# Substitutions at the interface of a minibinder and a bacterial Rieske protein

The starting design was a 93-residue minibinder that laid several strands and their connecting loops against its target, a bacterial Rieske domain-containing protein. Every structure and effect described here was computed by predicting the complex and rating its interface, and none was measured.

Target sequence: MTEFVKAASVSELQPGSVKEVRINGRTLAICNVAGKCFALDNQCAHRGGPLGQGILDGENIECPWHGWRFDVKTGAVGKSANVKVVTYEVKIEGSDILVAI

Starting design: AVEIFDADGNLVARADRDSPALPGLFRLDGAVRIVADGRTFRFPRPPSPSYEAQVRIFRDRRSGDLLVRVLHRNENSDDPNDISGVEIFRLAR

Modelled complex:
Amino acid sequence: MTEFVKAASVSELQPGSVKEVRINGRTLAICNVAGKCFALDNQCAHRGGPLGQGILDGENIECPWHGWRFDVKTGAVGKSANVKVVTYEVKIEGSDILVAI
Amino acid sequence: AVEIFDADGNLVARADRDSPALPGLFRLDGAVRIVADGRTFRFPRPPSPSYEAQVRIFRDRRSGDLLVRVLHRNENSDDPNDISGVEIFRLAR
């Protein structure tokens, strides 16, 4: 069953940053791209590195381990989307960042 | 403590285990030398002018250890993950 769950407060996620959050036994990477938030599985599709501890570079999260970059909108690696991570729908209500789990 | 030097011997980054903030990503065009706890680790220069060395220091959340990642990336490639080499150095207590 999919429902929106609070992942973080807006104040916890500055524009240009990425953060790990743990929700109901899942770990996600959430990021703020110029005021718009995105959520992805935290586990890098390469070797499992923690995407939420990486770097947000434009509309890509760069994994801290081996530098793979994932499009925050699609979870894909480049245009050749053979490797990707799961993305989640995000909405902002007041000061809350909500993620559809 | 960990110290990172460029090919000319300049210190480009420094971090301690108890540093409240860690340096971000550094981009270098030559060999990288990492000095930690009296030990020296070396990462070779990029394989061609198309690649640069990219260095990042981060902390393992479980252990608190510092990790230094060094890789060679071609930022001008059609492949967004055109990476020719990578090393991760763990700096335990």

In the middle of the interface, the binder's Arg69 and Arg73 formed salt bridges with the target's Glu62, while its Ile83, Val86 and Ile88 covered the target's turn from Trp65 to Gly67. On one flank, binder Arg56, Phe58 and Arg61 met target Ile55, Pro64 and Gln53, respectively. On the other, a binder loop carrying Glu75, Pro80 and Asn81 lay against target Trp68, Arg69 and Gly78. Each step was made on the best design so far, the incumbent, and compared with it.

## Step 1: Glutamate in place of Leu71

The binder's Leu71, which only grazed target His66 and Gly67, was changed to glutamate. Set against the incumbent, this variant was a weaker predicted binder, and leucine stayed. The model could not place the variant reliably, so any reason is an inference, but a carboxylate may have been costly to shield from water so near the target's turn.

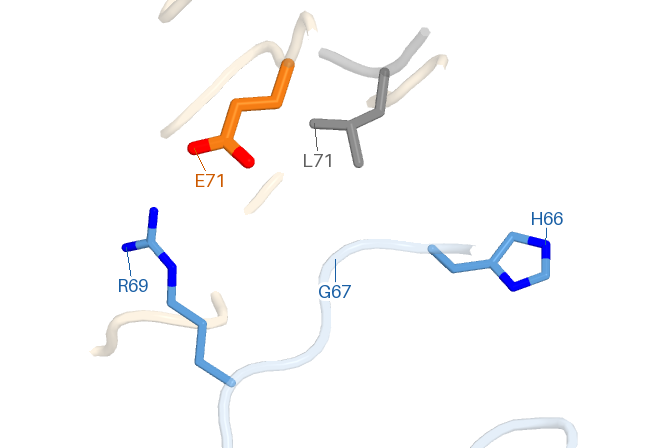
Glutamate in place of Leu71 near target His66, Gly67 and Arg69, with the old side chain gray, the new one orange and the target's residues blue. In every panel, a dashed line is a polar contact in that particular model; the text counts only contacts that most of the models share.

## Step 2: Valine in place of Arg69

Valine replaced the binder's Arg69, which had paired with target Glu62, hydrogen-bonded to the backbone of Cys63 and leaned on Trp65. The model expected binding to fall, and the substitution was dropped. No dependable pose emerged. Valine has neither the reach nor the charge to engage Glu62, which probably accounted for the loss.

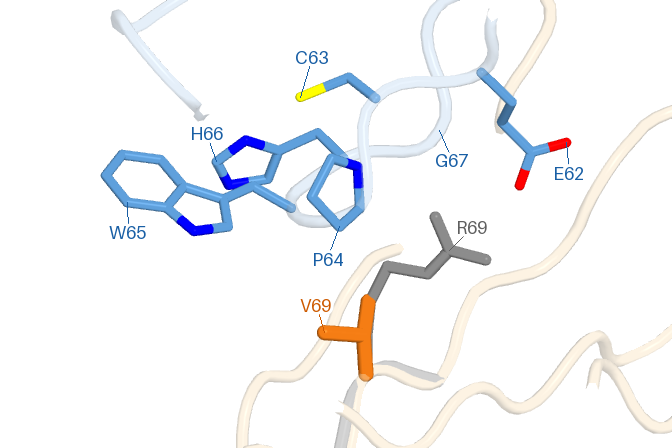
Valine in place of binder Arg69, laid onto the earlier design's pose, with target Glu62 through Gly67.

## Step 3: Isoleucine in place of Val86

The binder's Val86 rested against target His66, and isoleucine enlarged it by one carbon. With this substitution, recognition of the target was predicted to continue essentially unaltered, so the incumbent stood. Isoleucine lay against the same histidine, and its extra carbon apparently found nothing more to do.

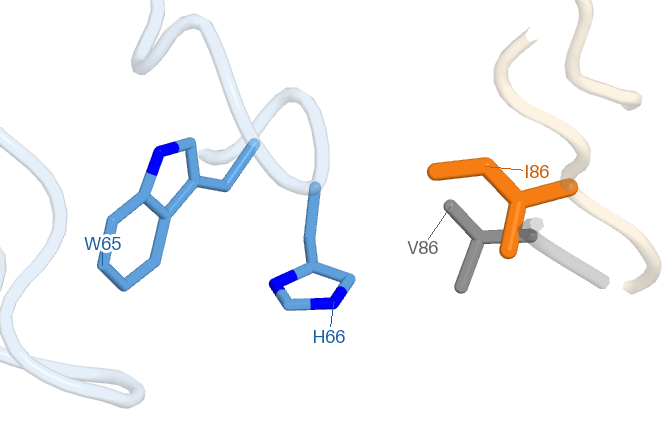
Isoleucine in place of Val86, with target Trp65 and His66.

## Step 4: Threonine in place of Arg61

Threonine replaced Arg61, a binder loop residue that had formed a salt bridge with target Glu20 and lain against Gln53. Per the model, this probably boosted affinity, and the variant became the incumbent. Thr61 hydrogen-bonded to Gln53, and the binder's Phe58 gained contact with target Gly54. An exposed salt bridge on a flexible side chain is often worth little, and the short polar residue may have let this flank settle closer.

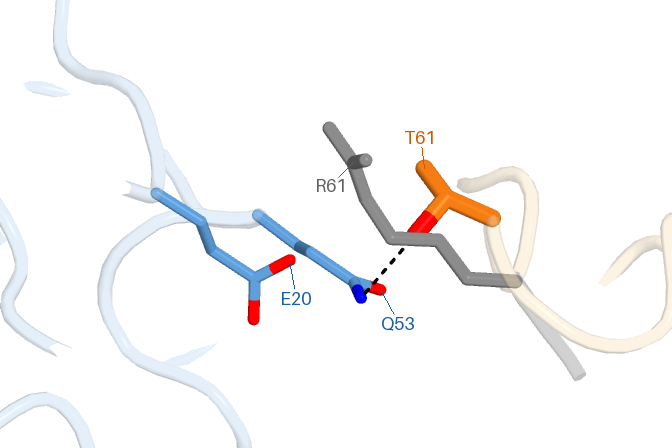
Threonine in place of Arg61, with target Glu20 and Gln53.

## Step 5: Leucine in place of Gln54

The binder's Gln54, a strand residue in marginal contact with target Arg69, was changed to leucine. The variant was computed to be a far weaker binder than the incumbent and was discarded. It had no reliable pose, and so faint an original contact does not explain so large a loss. Perhaps a polar amide was better tolerated beside the target's charged side chain.

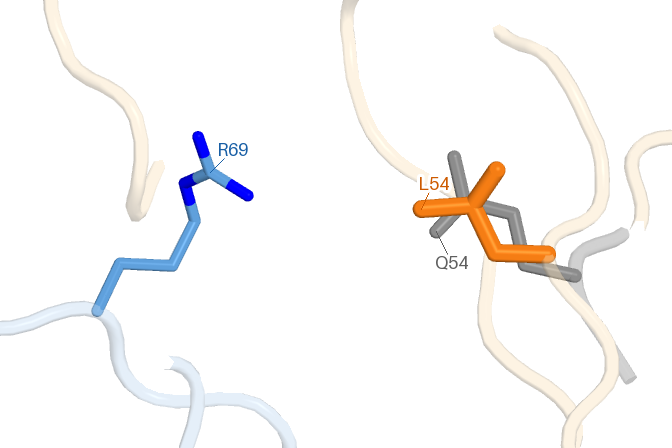
Leucine in place of Gln54, with target Arg69.

## Step 6: Methionine in place of Asn81

Methionine replaced the binder's Asn81, which had touched target Trp68 and hydrogen-bonded to the backbone of target Arg69. Binding was expected to fall, and asparagine was retained. Met81 reached target Trp68 and Val77 but lacked the hydrogen bond, which the nonpolar contact seemingly could not repay. The opposite flank shifted too, as binder Arg56 gained bonds to the backbone of target Gln53 and Gly54, while binder Phe58 left Gly54 and Ile55.

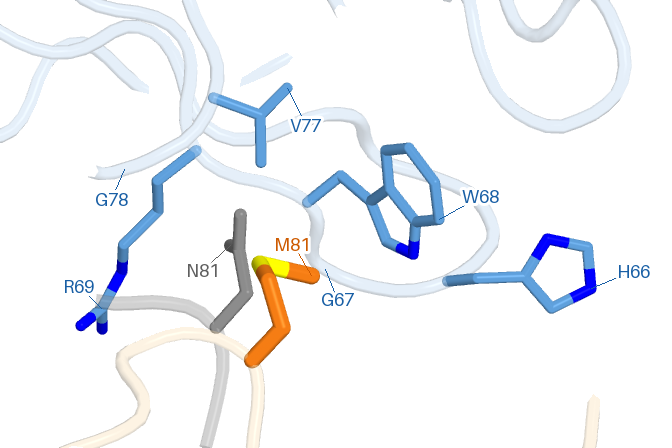
Methionine in place of Asn81, with target Trp68, Arg69, Val77 and their neighbours.

## Step 7: Tyrosine in place of Phe58

The binder's Phe58 covered target Gly54, Ile55 and Pro64, and tyrosine added a hydroxyl to its ring. With that change, modelled recognition continued much as before, and phenylalanine stayed. Tyr58 held only Pro64, but binder Arg56 engaged target Gly54 and the Gln53 backbone, and binder Thr61 hydrogen-bonded to target Glu20. The gains and losses may have cancelled.

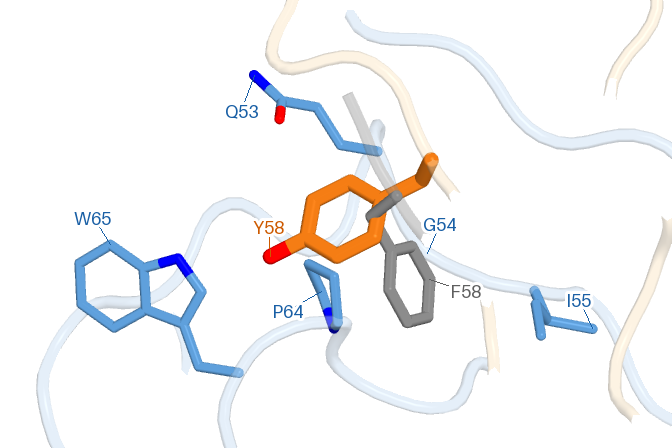
Tyrosine in place of Phe58, with target Gln53, Gly54, Ile55, Pro64 and Trp65.

## Step 8: Glutamate in place of Arg73

Glutamate reversed the charge of the binder's Arg73. That arginine had paired with target Glu62, hydrogen-bonded to the Gly67 backbone and lain against target Arg69 despite their like charges. Per the model, the substitution probably lowered affinity sharply, and it was not kept. No trustworthy pose remained. Any attraction to target Arg69 was presumably outweighed by giving up the arginine's bonds and facing Glu62 with another acid.

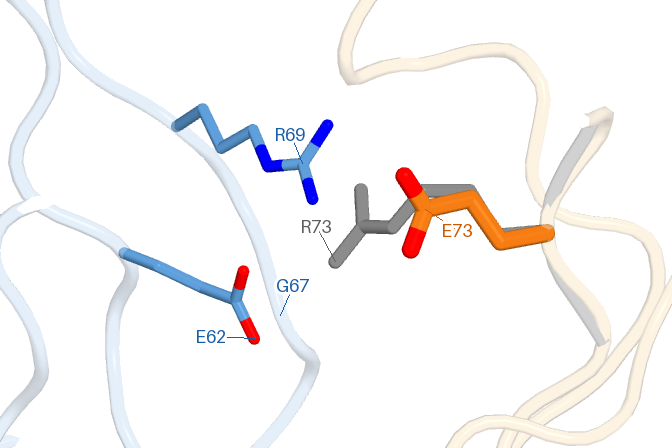
Glutamate in place of Arg73, laid onto the earlier design's pose, with target Glu62, Gly67 and Arg69.

## Step 9: Tyrosine in place of Leu71

Tyrosine was put at binder position 71, where leucine just brushed target His66 and Gly67. Set against the incumbent, this was a far weaker predicted binder, and leucine again stayed. The model settled on no clear arrangement. Since glutamate had also lost, the site may have had room only for a modest nonpolar side chain, or leucine may have supported the binder's own sheet.

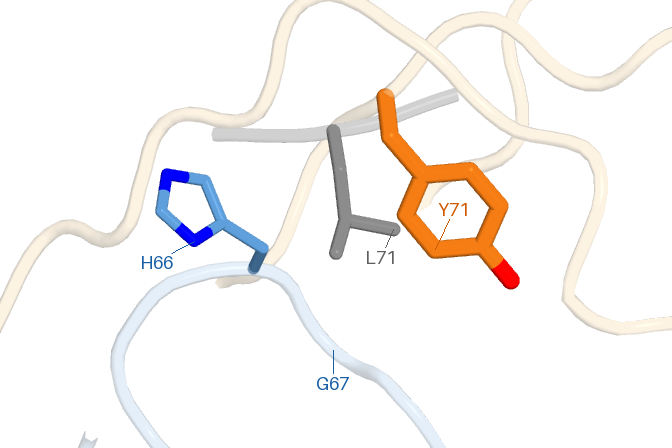
Tyrosine in place of Leu71, with target His66 and Gly67.

## Step 10: Methionine in place of Phe58

Methionine replaced the binder's Phe58 over target Gly54, Ile55 and Pro64. The model expected binding to fall, so the incumbent remained. Like tyrosine, methionine touched only Pro64, but this time no compensating contacts appeared. A flat, rigid ring probably suited this patch better than a flexible chain.

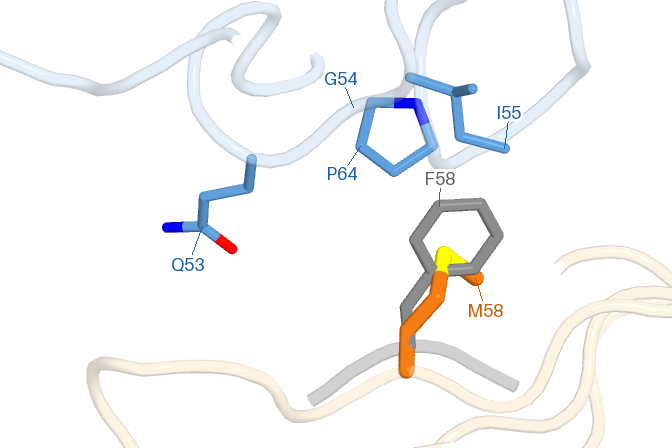
Methionine in place of Phe58, with target Gln53, Gly54, Ile55 and Pro64.

## Step 11: Phenylalanine in place of Leu67

The binder's Leu67, at the very edge of target Trp65, became phenylalanine. Recognition was predicted to deteriorate, and the variant was set aside. The ring found no lasting contact with the target. Binder Arg56 and Arg69 gained bonds to the target's backbone, but Phe58 came away from target Gly54 and Ile55, and Ile83 from target Gly67. The added bulk may have altered how the sheet sat.

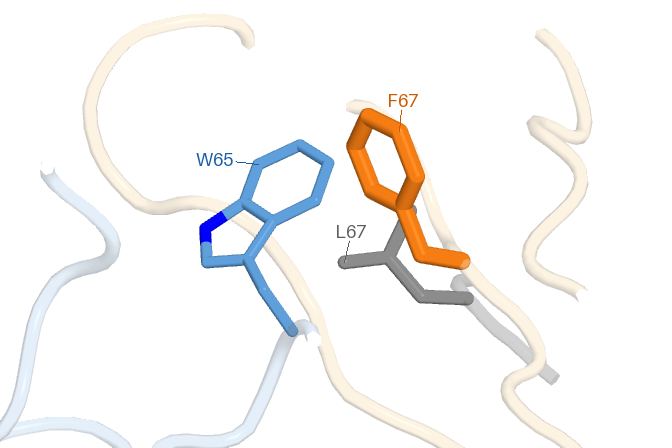
Phenylalanine in place of Leu67, with target Trp65.

## Step 12: Histidine in place of Arg56 and leucine in place of Ile88

Two binder substitutions came together: histidine for Arg56, which lay against target Ile55, and leucine for Ile88, which lay against target Trp65. Per the model, the pair probably boosted affinity, and both were carried forward.

Each new residue kept its predecessor's partner. Elsewhere, binder Arg62 paired with target Glu20 and binder Arg69 met target His66, although binder Asn81 left Trp68 and binder Glu75 drew near the like-charged target Asp57. The new shapes may have seated the sheet better, but neither substitution can be credited alone.

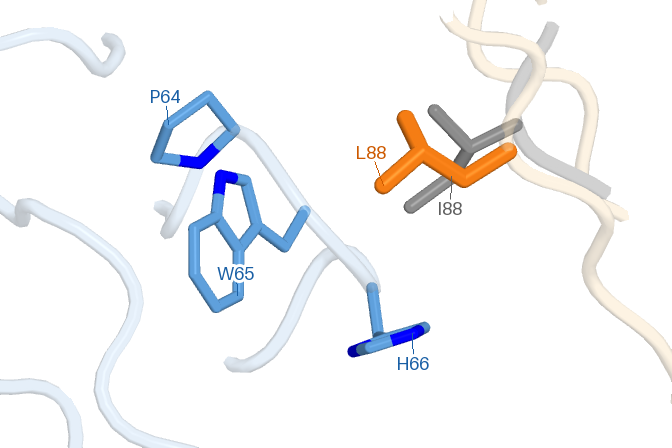
Leucine in place of Ile88, with target Pro64, Trp65 and His66.

## Step 13: Glutamine in place of Asn81

The binder's Asn81, still bonded to the backbone of target Arg69, was lengthened to glutamine. This variant was modelled as a weaker binder than the incumbent and was dropped. Just as methionine had, glutamine touched target Trp68 and Val77 and lost the hydrogen bond. Because the amide was preserved, the result suggested that the bond depended on asparagine's shorter reach.

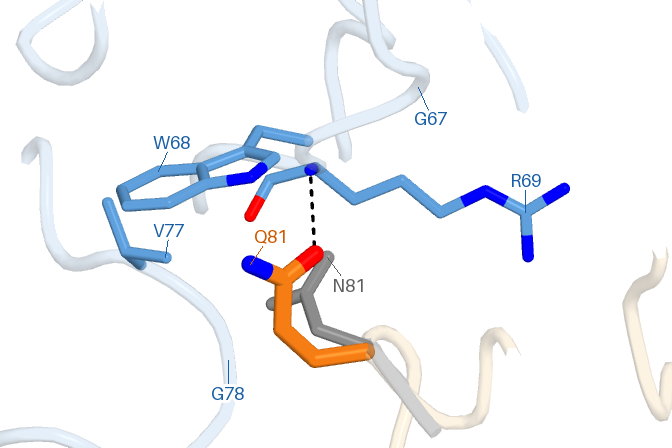
Glutamine in place of Asn81, with target Gly67, Trp68, Arg69, Val77 and Gly78.

## Step 14: Glutamate in place of Asp60

The binder's Asp60, which scarcely reached target Gln53, was lengthened to glutamate. The model expected binding to rise, and this variant became the incumbent.

Glu60 hydrogen-bonded to target Trp65, probably because the extra methylene brought its carboxylate within range of the indole NH. The binder's Leu25, His56 and Phe58 also gained contact with target Ile55, Pro64 and Gln53, respectively. These gains apparently outweighed the loss of Phe58's contact with target Gly54, Arg62's bridge to target Glu20, and binder Arg69's bond to target Cys63.

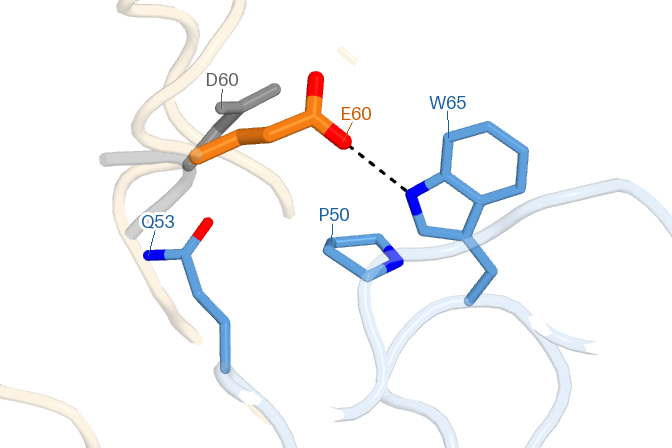
Glutamate in place of Asp60, with target Pro50, Gln53 and Trp65.

## Step 15: Isoleucine in place of Arg73 and histidine in place of Leu88

Isoleucine replaced the binder's Arg73, the partner of target Glu62, Gly67 and Arg69, while histidine replaced its Leu88 against target Trp65. With both made, predicted recognition deteriorated severely, and neither was kept. The complex could not be modelled with confidence. Losing the arginine was a plausible cause given step 8, but a more polar residue against Trp65 may also have contributed.

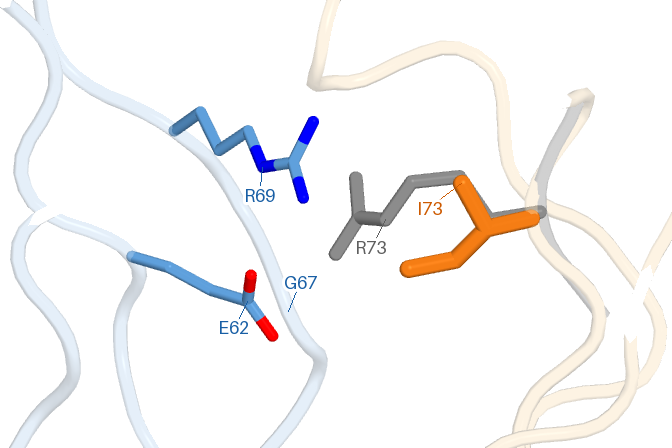
Isoleucine in place of Arg73, laid onto the earlier design's pose, with target Glu62, Gly67 and Arg69.

## Step 16: Arginine in place of His56 and isoleucine in place of Leu88

The binder's His56, on target Ile55 and Pro64, went back to arginine, and its Leu88, on target Trp65, went back to isoleucine, now with Glu60 present. Per the model, this probably lowered affinity a great deal, and the incumbent stood.

Arg56 touched target Gly54 and Ile55 and bonded to the Gln53 backbone, while Ile88 touched Trp65 and His66. However, binder Phe58 and the backbone of Arg59 lost hold of target Gln53, and binder Arg62 lost its bond to the target's Gly48 backbone. The restored pair seemed to make its own contacts at its neighbours' expense, though the two effects could not be separated.

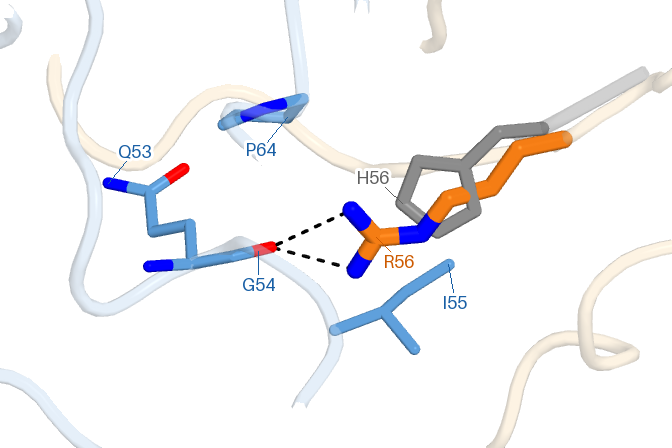
Arginine in place of His56, with target Gln53, Gly54, Ile55 and Pro64.

## Step 17: Lysine in place of Glu75

Lysine replaced the binder's Glu75, which had formed a salt bridge with target Arg69 while sitting near the acidic target Asp57. Set against the incumbent, the variant was a roughly equivalent binder in the prediction, so glutamate stayed. Lys75 made no persistent contact, and binder His56 slipped off target Pro64. The lost attraction and relieved repulsion may have balanced, or both may have been weak.

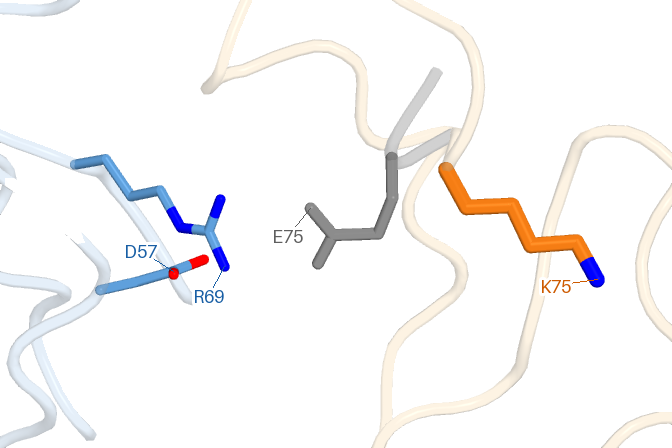
Lysine in place of Glu75, with target Asp57 and Arg69.

## Step 18: Valine in place of Arg73 and tryptophan in place of Glu75

Valine replaced the binder's Arg73 beside target Glu62, Gly67 and Arg69, and tryptophan replaced its Glu75 beside target Asp57 and Arg69. The model expected binding to fall steeply, and the pair was discarded.

Val73 only skimmed target Arg69, and Trp75 found no stable partner. Binder Arg69 picked up target Cys63 and Pro64, while binder Pro80 traded target Gly78 for a backbone bond to target Arg69. Since position 75 had tolerated lysine, the missing arginine was the likelier cause, although tryptophan was never tested alone.

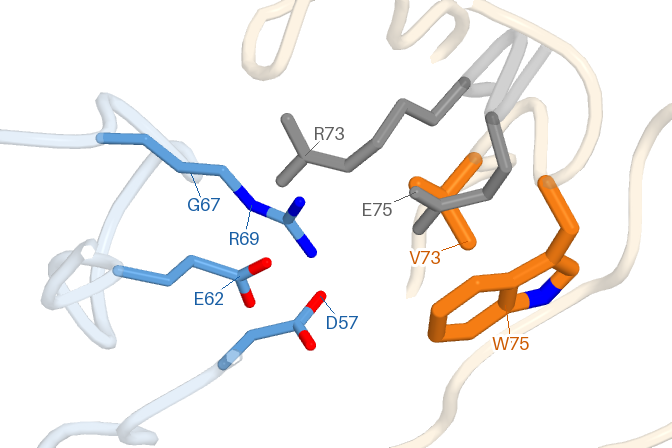
Valine in place of Arg73 and tryptophan in place of Glu75, with target Asp57, Glu62, Gly67 and Arg69.

## Step 19: Alanine in place of Leu28

The binder's Leu28, a strand residue with no consistent target contact, was trimmed to alanine. Recognition was predicted to continue about unaltered, and the incumbent was retained. Alanine also stayed clear of the target, suggesting that this side chain mattered little to the interface.

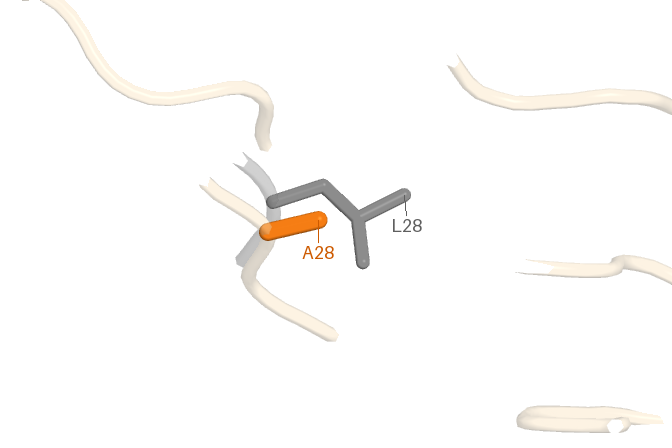
Alanine in place of Leu28, with no target residue near enough to be drawn.

## The final design

The best design was the one from step 14, with histidine in place of Arg56, glutamate in place of Asp60, threonine in place of Arg61 and leucine in place of Ile88. It was predicted to bind far better than the starting design, and its interface was modelled with confidence.

Final design: AVEIFDADGNLVARADRDSPALPGLFRLDGAVRIVADGRTFRFPRPPSPSYEAQVHIFRETRSGDLLVRVLHRNENSDDPNDISGVELFRLAR

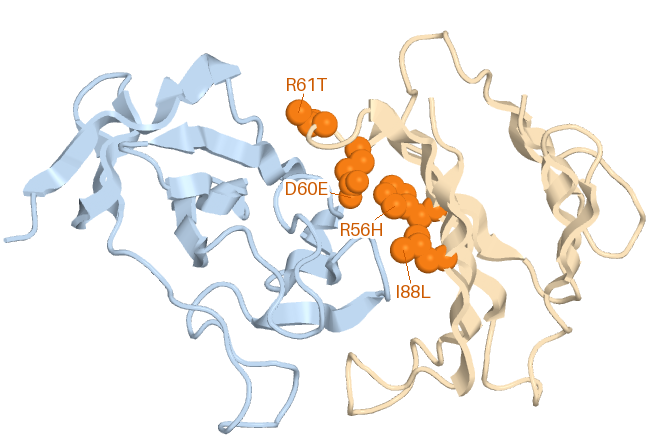
The whole final complex, with the target pale blue, the binder pale orange and the side chains that differ from the start as orange spheres.

## What this target wants from a binder

At the centre, the predictions favoured arginines at binder positions 69 and 73, long and positive enough to pair with target Glu62. Every variant lacking either lost ground. Around the target's Trp65 and His66 they favoured moderate aliphatic side chains: leucine at 67 and 71, valine or isoleucine at 86, and leucine at 88, whose benefit was seen only together with histidine at 56.

The predicted gains lay mostly toward target Gln53 and Trp65, where binder Thr61 and Glu60 had suitable lengths for hydrogen bonds. Nearby, an aromatic ring was preferred at 58, over target Pro64. On the other flank, asparagine at 81 was favoured, probably for its bond to the target's backbone, while positions 28 and 75 each tolerated the single substitution tried.

The predictions argued against bulky rings at 67 or 71, acids at 71 or 73, longer side chains at 81, methionine at 58 and leucine in place of Gln54. Light contact with the target did not make a position safe to change, and the favoured side chains were generally those that reached a partner while leaving their neighbours well seated.